# Mutations in a minibinder against a PTS EIIB type-4 domain-containing protein

The target is a PTS EIIB type-4 domain-containing protein from Bacillota.

Target sequence: MGIIVCRVDDRLIHGQVATSWIRGNNIEVVVVVDDRIAKDATQLSILKVAAPAEVKVYAQSVEKFTEKYKMGILDKYRTMLVFENVYAPLALVENGIPIKTLNLGGMRFKDGRKQITKALSVSEEEERAIHKLHELGVDLEHRQVMADNKVDVMTLL

Starting binder sequence: MSEKTIRLIELIEFLAETLREIRRLFKSGKVSNPERRRRLMEIYVLKVEELDEAKRRLREEAAREQ

All structures and binding effects described here are computed predictions, not measurements.

Step 1. Mutating binder Phe14 to Gln, Asn33 to Ser and Leu46 to Phe gives a design superior to the start by the score. It becomes the reference, the best design so far, on which further mutations are made and judged. In the binder's second helix, Phe46 rests against target Gly15, which leucine only grazed; glycine has no side chain and may leave room for a flat ring. Gln14, in the first helix, keeps the contact with target Ala53, and loop position 33 has no lasting contact either way. Phe46 is a plausible contributor, but it is not tested alone.

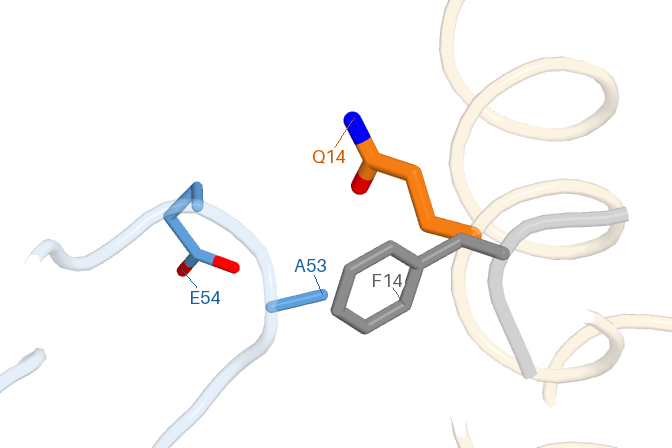
Binder Phe14 to Gln, with the old side chain in gray, the new one in orange, and target Ala53 and Glu54 in blue. Here and below, any dashes link polar atoms that lie close in one sampled model; the description keeps to bonds found in a majority of the models.

Step 2. With Arg39 to Tyr, Glu42 to Phe and Lys47 to Gln in its second helix, the binder is inferior to the reference by the score. Tyr39 keeps a hydrogen bond to the backbone of target Ile13 but loses the one to target Arg11, and Phe42 gives up the salt bridge to that same arginine. Gln47 adds a hydrogen bond to the backbone of target Val49, and a few contacts shift elsewhere. Releasing target Arg11 may outweigh the gains.

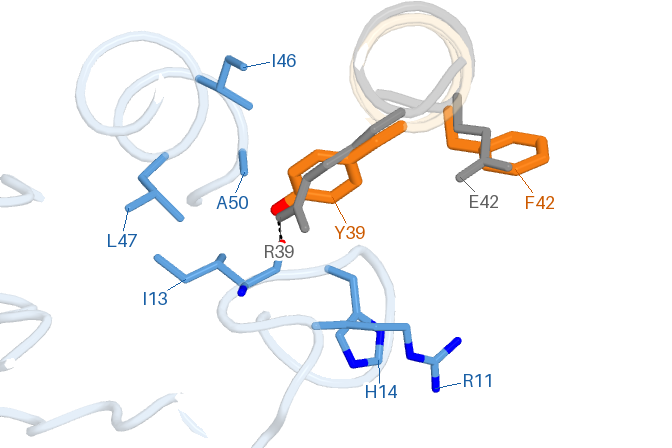
Binder Arg39 to Tyr and Glu42 to Phe, near target Arg11, Ile13 and Ile46.

Step 3. Binder Arg39 to Thr, alone, is far inferior by the score. Arg39 reaches the backbone of target Arg11 and Ile13 and lies against target Ile46, whereas the variant cannot be placed reliably on the target. Threonine is probably too short to span that gap.

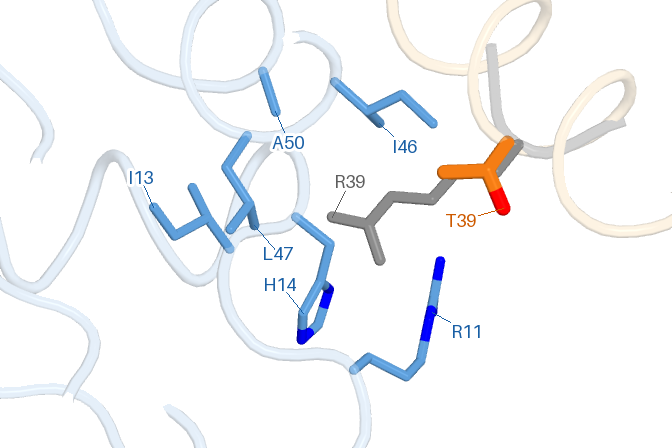
Binder Arg39 to Thr, overlaid on the reference pose near target Arg11, Ile13 and Ile46.

Step 4. Binder Tyr44 to Glu is superior by the score and joins the reference. Neither side chain at this second-helix position holds a contact with the target, so the contacts do not explain the gain.

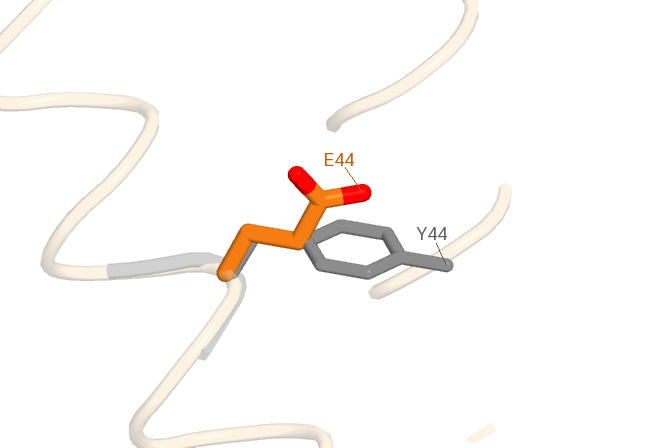
Binder Tyr44 to Glu, with no target residue near enough to draw.

Step 5. Together, binder Leu15 to Tyr, Lys27 to Thr and Ala62 to Ile are inferior by the score. Leu15, in the first helix, has no stable partner on the target, while Tyr15 hydrogen-bonds to target Arg23 and touches target Ala53. Binder positions 27 and 62 stay out of contact. The added contacts do not account for the decline, and no single mutation can be blamed.

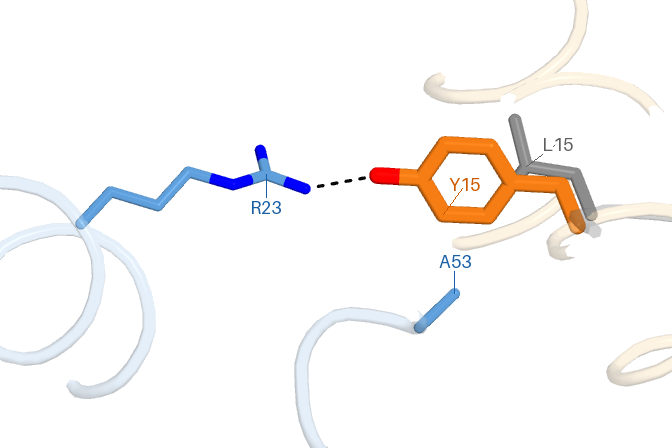
Binder Leu15 to Tyr, with target Arg23 and Ala53.

Step 6. Changing binder Glu50 to Trp leaves the design far inferior by the score. From the second helix, Glu50 forms a salt bridge with target Arg23; tryptophan merely brushes that arginine and target Thr19. The likely cost is the lost charge pair, which the bulky ring does not replace with close packing.

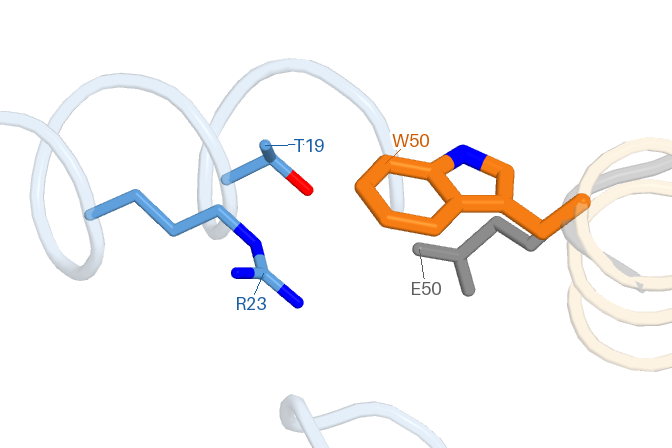
Binder Glu50 to Trp, with target Thr19 and Arg23.

Step 7. Binder Ile22 to Thr is inferior by the score. Ile22, in the first helix, sits against target Val49, which the smaller, more polar threonine hardly reaches. Binder Gln14 also loses target Ala53, although binder Lys47 gains a hydrogen bond to the backbone of target Val49. Thinner hydrophobic cover over that valine is a reasonable explanation.

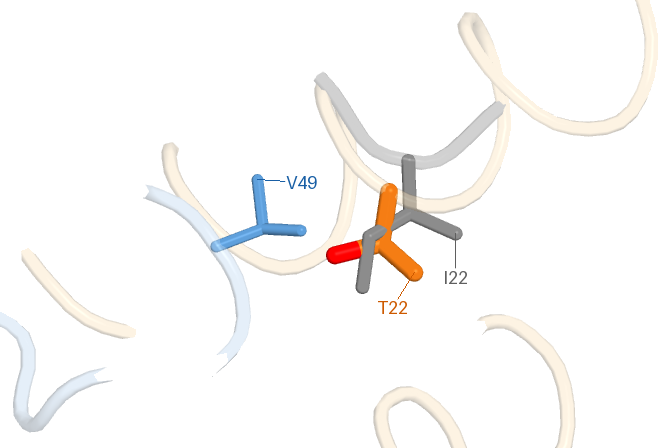
Binder Ile22 to Thr, beside target Val49.

Step 8. Binder Arg39 to Thr, now made on the reference carrying Glu44, is again far inferior by the score and has no dependable placement. In this reference Arg39 only skims target Arg11, Ile13 and Ile46. Its value may therefore lie in its overall reach or charge more than in any particular hydrogen bond.

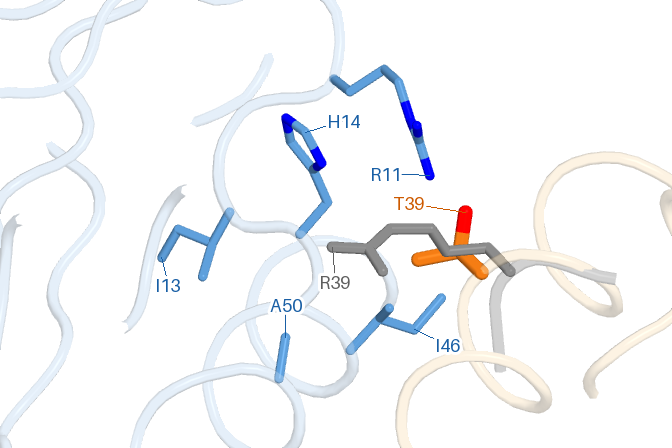
Binder Arg39 to Thr, superimposed on the reference pose with target Arg11, Ile13 and Ile46.

Step 9. The first-helix mutations Thr18 to Val, Ile22 to Tyr and Leu25 to Tyr make the binder far inferior by the score. All three original residues lie against target Val49, and Leu25 also meets target Ser45. The variant's position is too uncertain to assign new contacts. Two tyrosines may overcrowd this patch, though their effect cannot be separated from that of Val18.

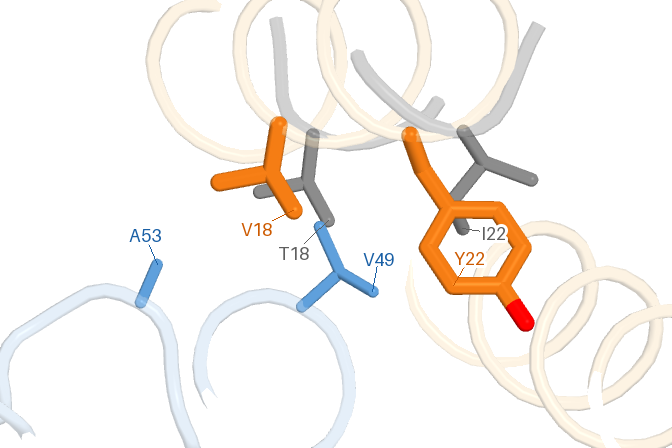
Binder Thr18 to Val and Ile22 to Tyr, overlaid on the reference pose with target Val49 and Ala53.

Step 10. A binder carrying Glu3 to Pro, Arg36 to Asp and Arg38 to Ala is superior by the score and becomes the reference. In the second helix, position 36 trades a salt bridge with target Asp40 for a hydrogen bond to target Gln43, while staying against target Ile46. Binder positions 3 and 38 have no persistent contact before or after. A short carboxylate may suit the glutamine's amide, but the gain belongs to the three mutations as a set.

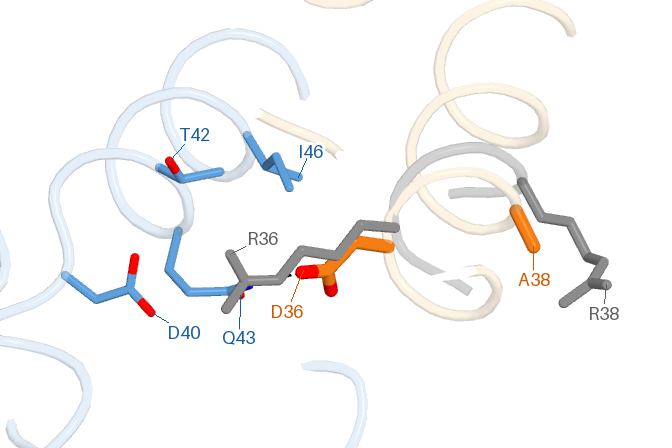
Binder Arg36 to Asp and Arg38 to Ala, with target Asp40, Thr42, Gln43 and Ile46.

Step 11. Combining Leu15 to Tyr, Thr18 to Leu and Phe26 to Leu in the binder's first helix is inferior by the score. Tyr15 again reaches target Arg23 and Ala53, and Leu18 adds target Ala53 to its contact with target Val49. Binder Leu40 and Lys47 also gain contacts, so the interface offers no clear reason for the loss. Position 26 does not engage the target, but removing its ring could affect the binder's own packing.

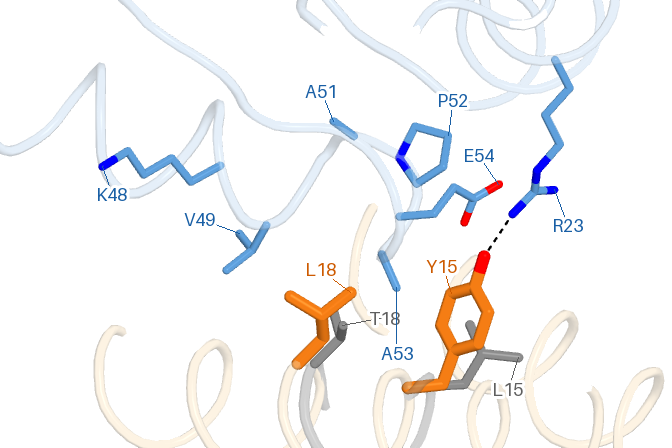
Binder Thr18 to Leu and Leu15 to Tyr, near target Arg23, Val49 and Ala53.

Step 12. When binder Thr18 to Leu, Lys30 to Glu and Arg39 to Thr are combined, the result is far inferior by the score. In the reference, Thr18 touches target Val49, the loop residue Lys30 grazes target Thr42, and Arg39 now hydrogen-bonds to target Gln43. No trustworthy arrangement emerges for the variant. Thr39 is the main suspect, since it had this effect alone on earlier references.

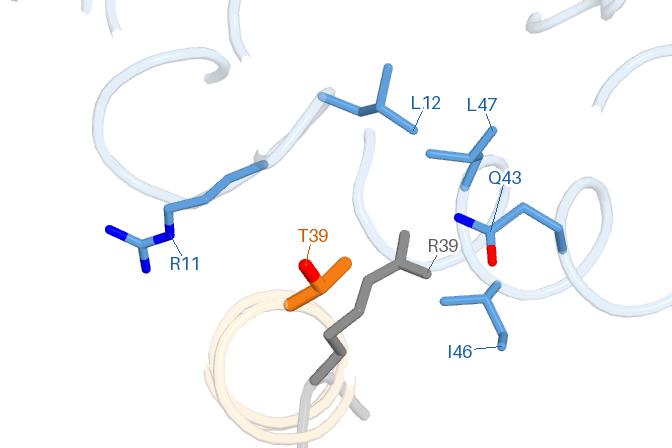
Binder Arg39 to Thr, near target Arg11, Gln43 and Ile46.

Step 13. Binder Gln14 to Leu, Leu15 to Tyr and Arg39 to Thr yield a design inferior by the score. Thr39 loses the hydrogen bond to target Gln43 and makes only glancing contact with target Ile46. Leu14 keeps target Ala53, and this time Tyr15 finds no stable partner. The decline is smaller than in the other Thr39 variants, so the accompanying mutations may partly compensate, although the contacts do not show how.

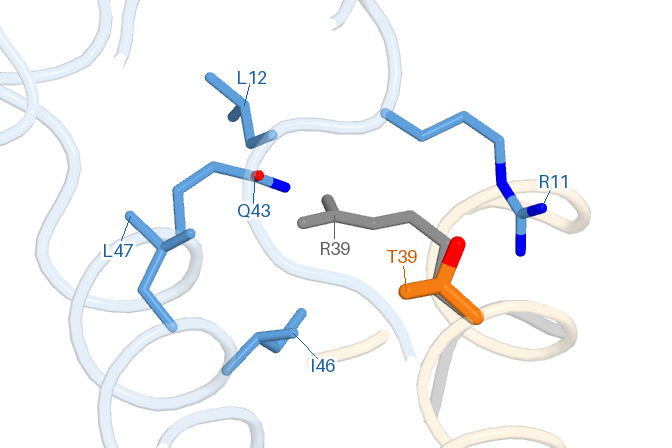
Binder Arg39 to Thr, shown with target Leu12, Gln43 and Ile46.

Step 14. With Gln14 to Val, Thr18 to Val and Leu25 to Phe, the binder is far inferior by the score. The original first-helix residues cover target Ala53, Val49 and Ser45, while the variant settles into no clear position. As in step 9, Val18 comes with an aromatic residue at position 25. Either the lost hydroxyl or the added bulk could be responsible, and Val14 may contribute.

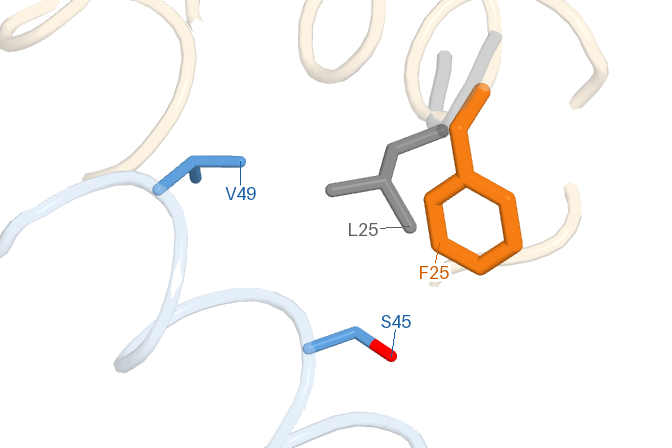
Binder Leu25 to Phe, overlaid on the reference pose with target Ser45 and Val49.

Step 15. The single binder mutation Ile43 to Tyr is far inferior by the score. Ile43, in the second helix, nestles against target Val49 and Ala50. Tyrosine keeps the alanine but leaves the valine, extending to target Ile13, His14 and Ile46 and hydrogen-bonding to the Ile13 backbone. Despite these new contacts, the site appears to prefer a compact hydrophobic side chain that stays on target Val49.

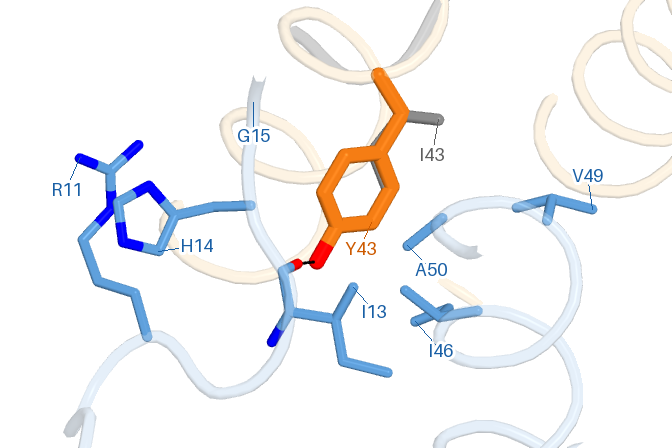
Binder Ile43 to Tyr, among target Ile13, His14, Ile46, Val49 and Ala50.

Step 16. Binder Met1 to Pro is about level with the reference by the score and is not kept. This fits a chain end where neither residue engages the target.

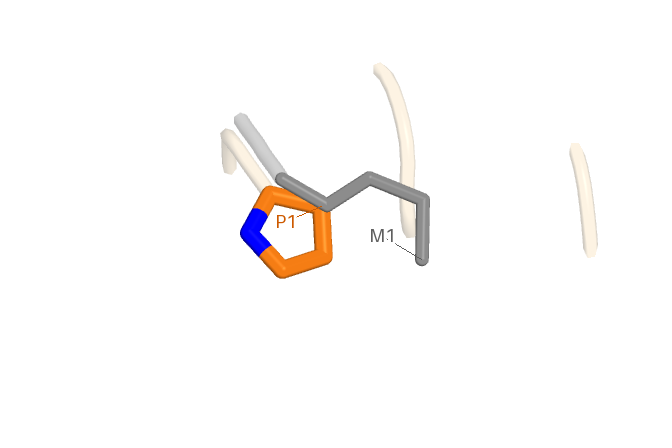
Binder Met1 to Pro, with no target residue close enough to show.

Step 17. Mutating binder Glu60 to Ala leaves the score essentially unchanged, and the reference stands. The position lies late in the second helix and has no lasting target contact with either side chain.

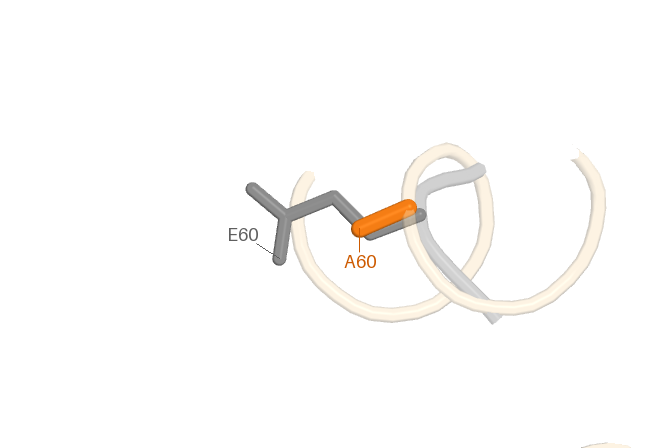
Binder Glu60 to Ala, with no target residue within drawing range.

The best design overall is the reference from step 10, which is far superior to the start by the score and has a confidently predicted interface. It carries Phe14 to Gln, Asn33 to Ser and Leu46 to Phe from step 1, Tyr44 to Glu from step 4, and Glu3 to Pro, Arg36 to Asp and Arg38 to Ala from step 10.

Final binder sequence: MSPKTIRLIELIEQLAETLREIRRLFKSGKVSSPEDRARLMEIEVFKVEELDEAKRRLREEAAREQ

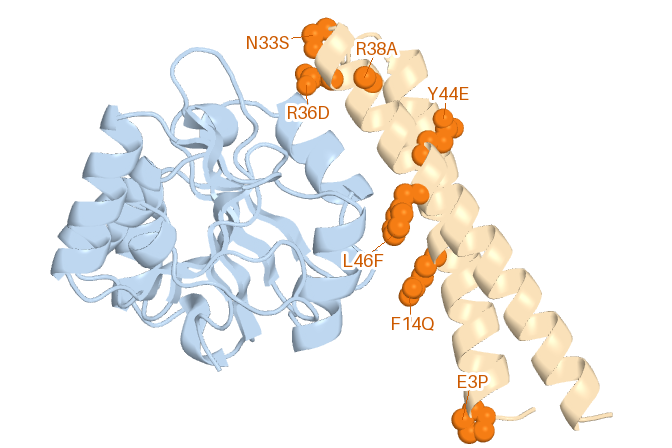
The final complex, with the target in pale blue, the binder in pale orange, and side chains that differ from the start as orange spheres.

The predictions favor a binder that fits closely around the target helix bearing Ser45, Ile46, Val49 and Ala50. Binder Thr18, Glu21, Ile22, Leu25 and Ile43 surround target Val49, with aliphatic side chains preferred at 22 and 43, and probably at 25. Binder Val31 and Asp36 cover target Ile46, Phe46 lies on target Gly15, and Gln14 meets target Ala53.

Around this patch, the predictions favor the long, positive binder Arg39 and an acidic residue at position 50 facing target Arg23, both supported by single mutations. The evidence is less direct for binder Glu42 with target Arg11, Asp36 with target Gln43, and Lys47 with the backbone of target Ala51. Binder Glu44 is favored over tyrosine despite having no contact. The changes to avoid are shortening position 39, putting a small polar residue at 22, trading the charge at 50 for bulk, and placing aromatic rings around target Val49, even when they add contacts.